Interviewer: The target is a DUF4279 domain-containing protein from Corallococcus: MTVAVLRAQAPEFDVASILDRFPDCHPDAVWLQGEQRLQGRHSTSGFNLTLVEDGEGTLHGPVAAARRQLEVLAPLLMELRQQAVPCVVDFGLFVGTSRHFTSSIHFPPDDVRWFADQGIALAVSAYPTAEEESEDGAGSLQ

The starting minibinder is: GFEEKLKKVQEKAKQIDEQPNNMQKQLYELYQLMSAAVKNEEHLKILLKEFDELIEDIKDEEDDDNPDGPSITGAYKAYKLDLIDKVARQ

Designer: Every structure and binding effect discussed here is computed, not measured.

Interviewer: The first round makes the binder mutations Y28R, E29L and D60S. What happens?

Designer: The prediction is level with the parent, our best design so far, so the starting sequence stays. R28 still rests against target P128, and position 29 has no steady partner either way. S60 gives up a hydrogen bond to the backbone of target V30.

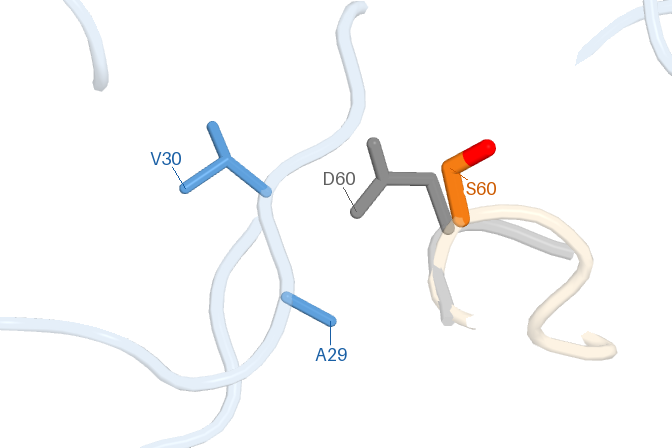
D60S near target A29 and V30, with the old side chain gray, the new one orange and target residues blue. Here and below, any dashes link polar atoms that lie close in one sampled model; a bond that most other predictions lack is treated as absent in the text.

Interviewer: What about P20I?

Designer: It comes out behind in the prediction. Both proline and isoleucine lie against target L38 from this loop position, so the contacts don't explain the drop.

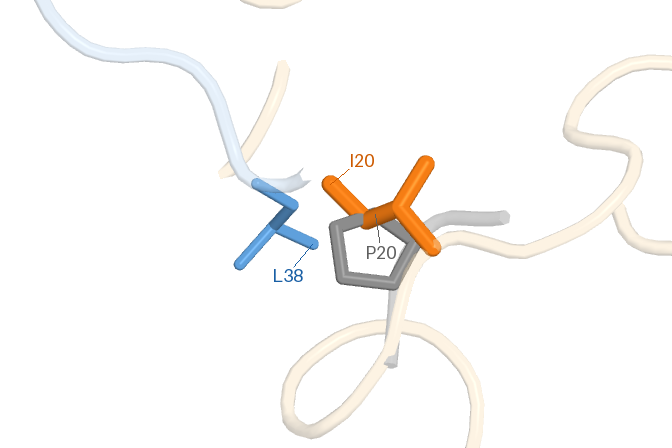
P20I beside target L38.

Interviewer: And K59M, D64N and K77A together?

Designer: That variant falls behind too. M59 settles against target D28 and A29, but N64 loses the salt bridge to target R37, and A77, in helix 4, loses those to target D28 and E53. Removing complementary charges may be the cost, though no mutation is isolated.

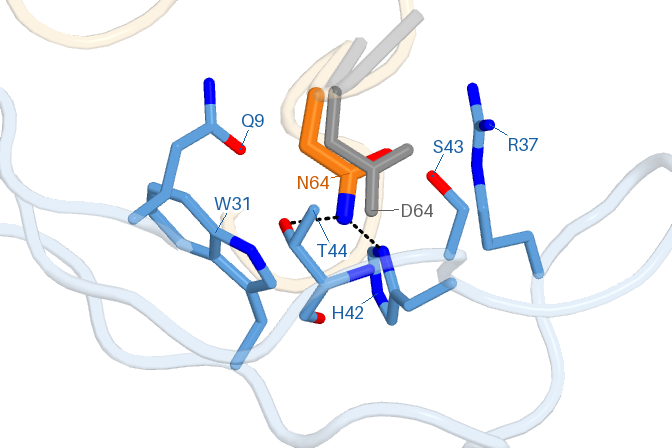
D64N with target Q9, W31, R37 and H42.

Interviewer: What does D64I do alone?

Designer: It ties with the parent. The loop aspartate pairs with target R37 and hydrogen bonds to target H42, S43 and T44, whereas isoleucine only leans on that histidine. Those polar contacts appear dispensable.

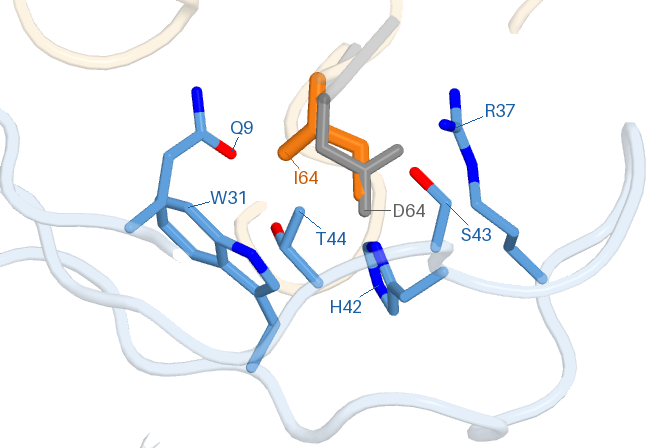
D64I among target R37, H42, S43 and T44.

Interviewer: How about E29G with D64S?

Designer: The prediction hardly moves. Binder position 29 still has no steady contact, while serine keeps hydrogen bonds to target H42 and S43 without the salt bridge.

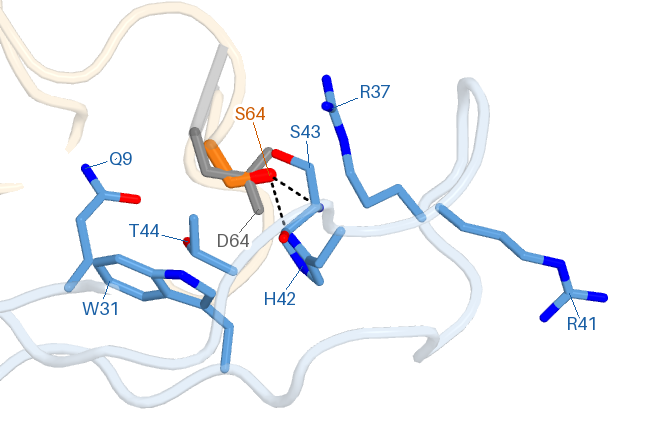
D64S near target R37, H42 and S43.

Interviewer: Where does E62I land?

Designer: Behind the parent. The loop glutamate lies against target W31 and hydrogen bonds to target N48 and, through its backbone, R37. Isoleucine merely grazes target H42, and binder D64 loses hydrogen bonds too, suggesting that E62 helps seat the loop.

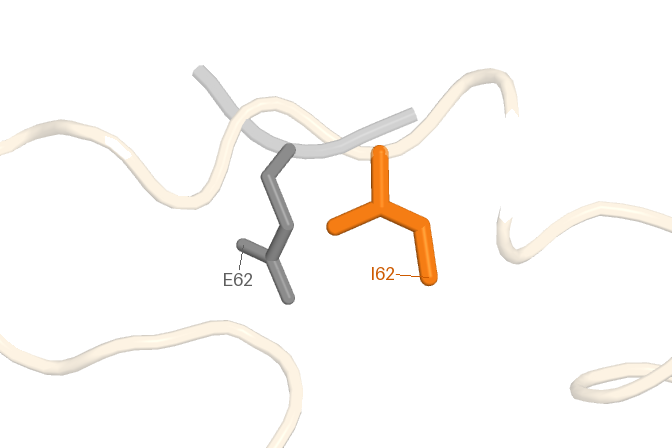
E62I, with the old binder laid onto the new pose and no target residue close enough to draw.

Interviewer: And I55Y with D60F?

Designer: They come out even with the parent. Y55, in helix 3, brushes target D28 and A29. F60 keeps its backbone hydrogen bond to target H42 but loses the bond to target V30.

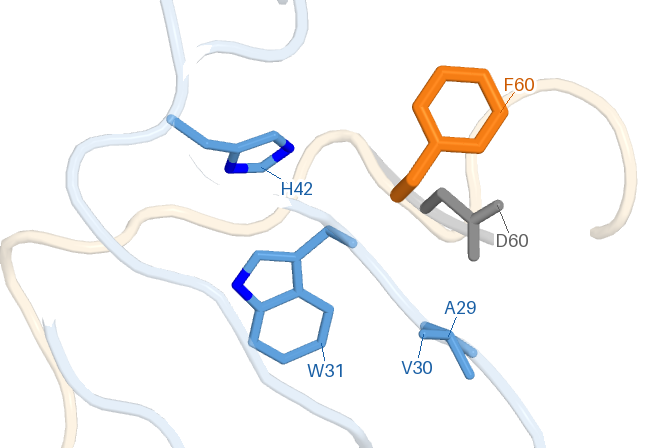
D60F with target A29, V30, W31 and H42.

Interviewer: What comes of D64L and P70R?

Designer: The pair trails in the prediction. L64 retains only its packing against target H42, and loop position 70 trades target Y127 for S125. Since isoleucine is tolerated at 64, losing proline's contact with the aromatic ring is the likelier cause, though unproven.

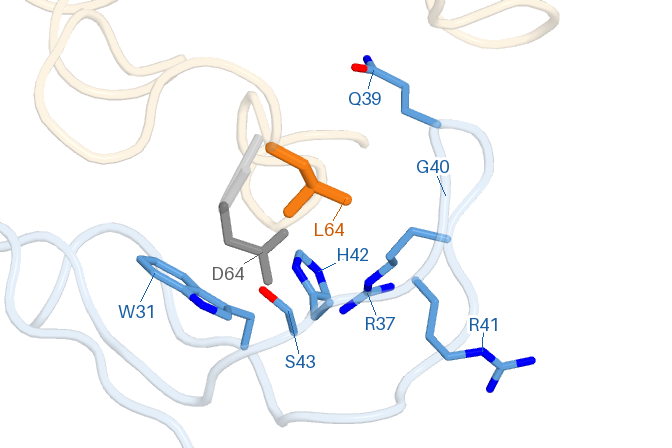
D64L near target R37, H42 and S43.

Interviewer: How does T73Y fare?

Designer: It comes out far behind. This helix 4 threonine nestles among target V5, D28 and N48, hydrogen bonding to the asparagine. Tyrosine engages only target D28, probably because its ring is too large for that spot on the strands.

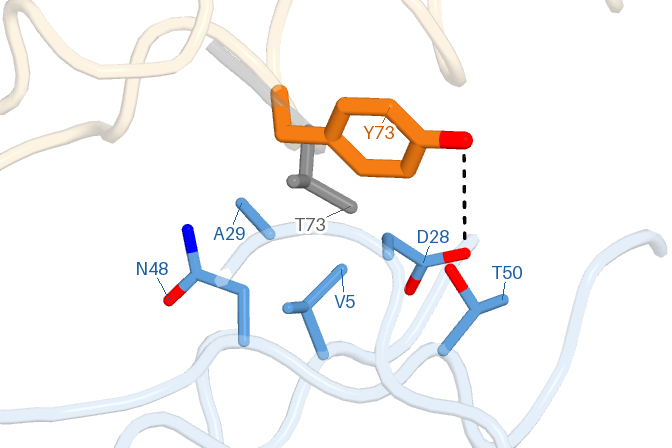
T73Y among target V5, D28 and N48.

Interviewer: And D63W?

Designer: The prediction puts it behind. The aspartate only skims target R37, whereas tryptophan packs against target Q39. However, binder D60 and D64 lose hydrogen bonds to target H42, and D64 its salt bridge, so the bulk may disturb the loop.

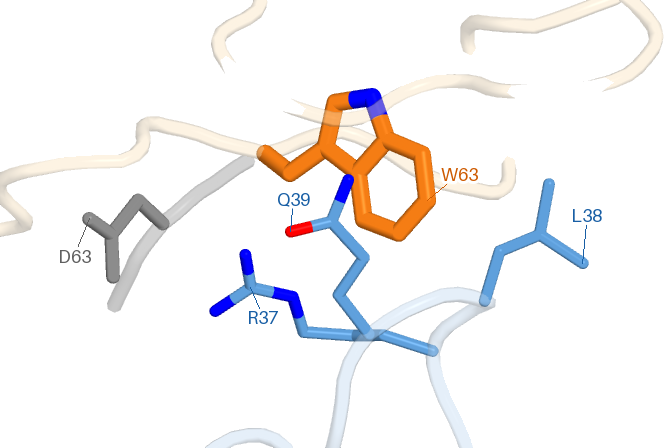
D63W near target R37, L38 and Q39, with the old binder laid onto the new pose.

Interviewer: What about K59W, D64N and Y79M?

Designer: Together they fall far behind. W59 lies against target D28 and A29, but N64 nearly disengages. In helix 4, M79 keeps contact with target F94 and loses target Y127. An aromatic ring may suit that aromatic pair better, but the effects can't be separated.

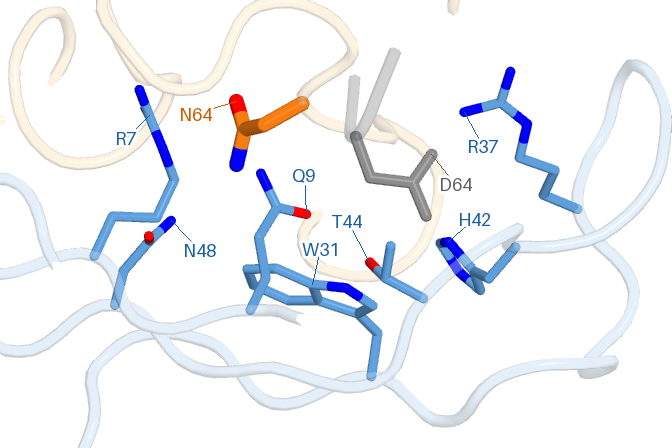
D64N with target Q9, R37, H42 and T44.

Interviewer: How do D17K, D64E and D68Y do?

Designer: They come out ahead in the prediction, giving a new parent. Where D68 hardly reaches target R7, Y68 covers the hydrophobic target residues V88 and A121. The longer E64 keeps the salt bridge and adds hydrogen bonds to target Q9 and S43, while K17, in helix 1, just grazes target L38. The new hydrophobic contact plausibly helps, but credit belongs to the set.

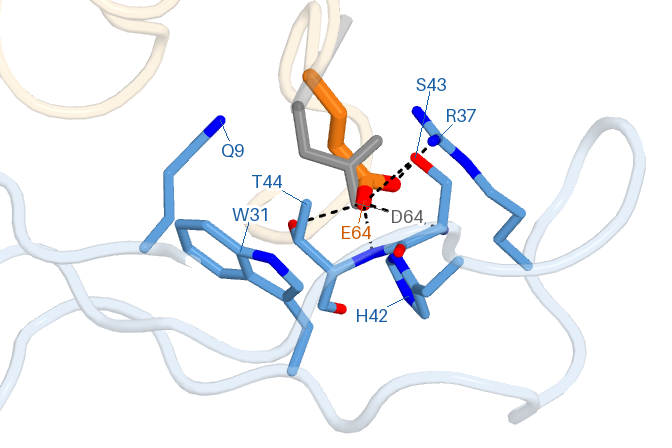
D64E among target Q9, R37, H42, S43 and T44.

Interviewer: On that parent, what about S71Q, T73M and K77R?

Designer: The combination ranks behind. Q71 gains a hydrogen bond to target N48, and R77 keeps its salt bridges while bonding to target T50. M73, though, loses threonine's contact with target V5 and its bond to target N48. That fits a preference for a small polar residue there, without proving it.

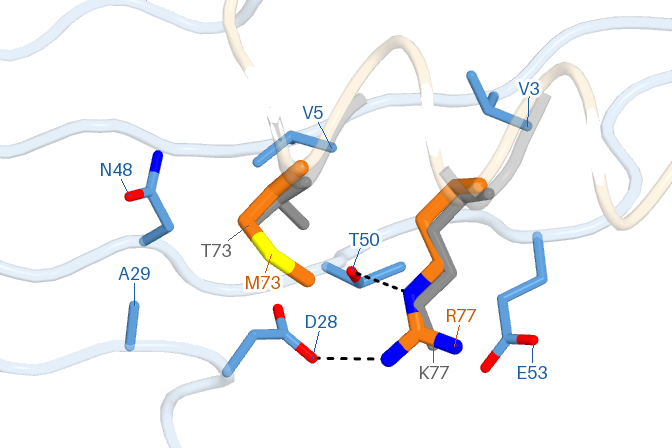
K77R and T73M with target V5, D28, N48, T50 and E53.

Interviewer: And I55Y by itself?

Designer: It moves ahead and is carried forward. Isoleucine has no steady contact, and tyrosine only brushes target D28 and A29, so the contacts explain little. Its earlier tie involves D60F and a different parent, either of which might mask a benefit.

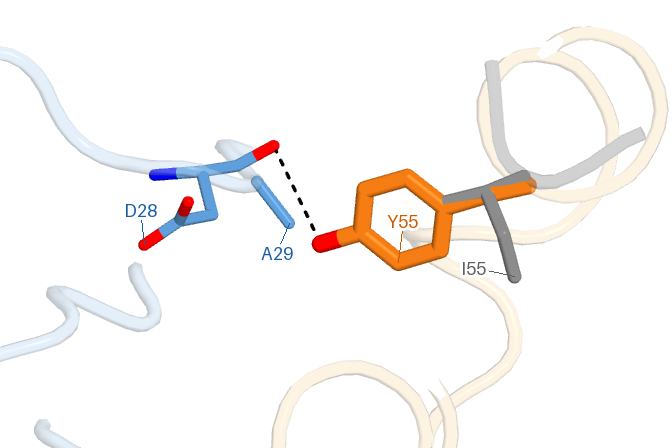
I55Y beside target D28 and A29.

Interviewer: What happens with Y55F and A78M?

Designer: This pair comes out ahead, and both join the parent. F55 scarcely meets target D28. In helix 4, alanine reaches only target F94 and Y127, whereas methionine also extends to target T2, V3, G92 and L93. Filling that largely hydrophobic patch probably drives the gain, although A78M isn't tested alone.

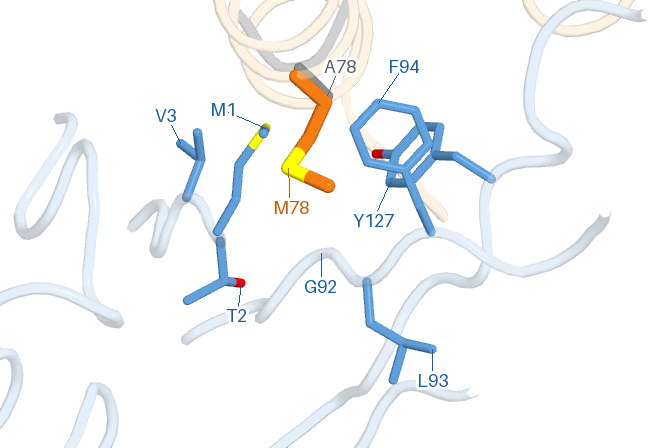
A78M among target T2, V3, G92, L93, F94 and Y127.

Interviewer: And M78Y?

Designer: It drops behind, so methionine stays. Tyrosine adds hydrogen bonds to the target backbone at V3 and G92 but loses target L93, and binder P20, Y28 and Q32 lose contacts too. A flexible chain may fit here better than a rigid ring.

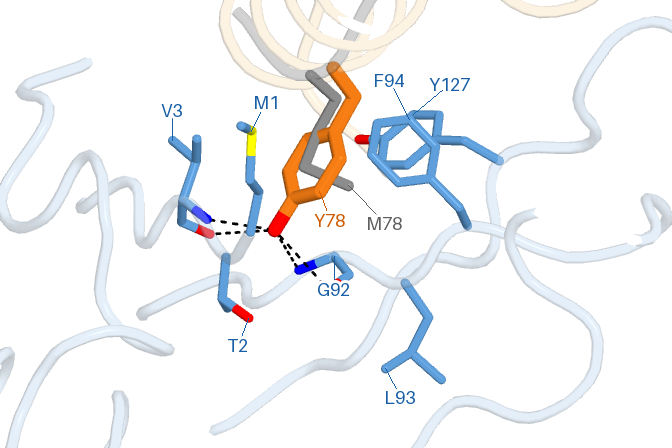
M78Y with target V3, G92, L93 and F94.

Interviewer: What about K17T with Y28K?

Designer: The prediction is about the same, and the parent stands. T17, like lysine, only skims target L38. K28, in helix 2, stays against target P128 but loses the hydrogen bond to target T129, which seems to matter little.

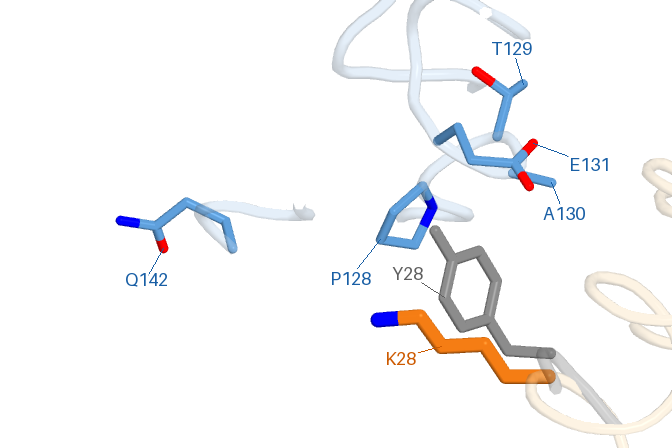
Y28K near target P128, T129 and A130.

Interviewer: How do Y31I and L33I compare?

Designer: They draw level and aren't kept. Y31 lies against target T129 and A130 and bonds to the latter's backbone, while I31 hardly reaches that alanine. Position 33 has no steady contact either way. Helix 2 looks tolerant.

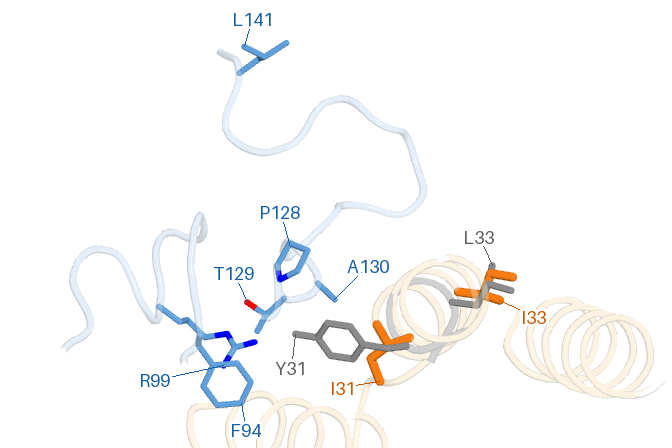
Y31I and L33I with target P128, T129 and A130.

Interviewer: And N21D, D60N and A75T?

Designer: Neither ahead nor behind, so the parent remains. Position 21 still grazes target Q39, N60 exchanges target H42 for V30 and W31, and T75 adds a hydrogen bond to target Y127, all without a net predicted gain.

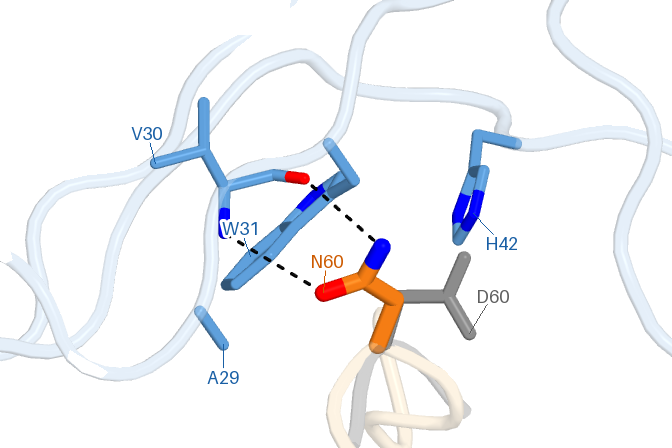
D60N near target V30, W31 and H42.

Interviewer: Which design is best overall?

Designer: The one carrying D17K, I55F, D64E, D68Y and A78M, which comes out far ahead of the start in the prediction: GFEEKLKKVQEKAKQIKEQPNNMQKQLYELYQLMSAAVKNEEHLKILLKEFDELFEDIKDEEDEDNPYGPSITGAYKMYKLDLIDKVARQ

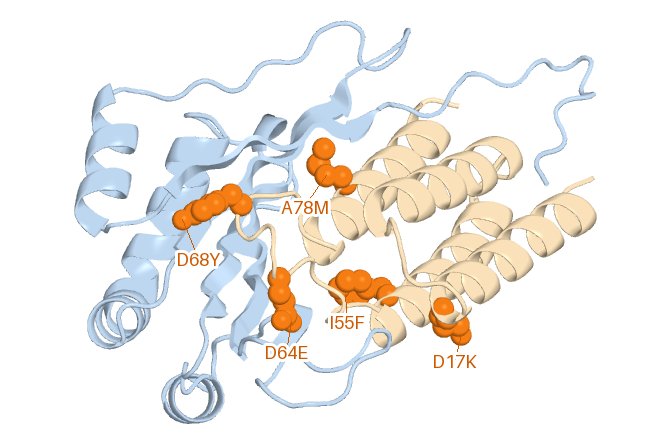
The final complex, with the target pale blue, the binder pale orange and side chains that differ from the start as orange spheres.

Interviewer: What does this target want from a binder?

Designer: The predictions favor a close fit between helix 4 and the target's strands. That means a small polar threonine at 73 and a flexible hydrophobic methionine at 78. With less certainty, since the evidence comes from combined mutations, they favor a positive charge at 77 facing target D28 and E53, and an aromatic residue at 79 against target F94 and Y127.

In the binder's loops, they favor proline at 20, glutamate at 62 and probably proline at 70. Tyrosine at 68, over target V88 and A121, and glutamate at 64 belong to a favored set, though 64 also accepts serine or isoleucine. An aromatic residue at 55 can help despite its faint contact, while 28, 31 and 60 appear forgiving.

The predictions argue against large rings at 63, 73 and 78, and against trading E62 for a hydrophobic residue such as isoleucine. They also caution against giving up a snug fit for extra hydrogen bonds.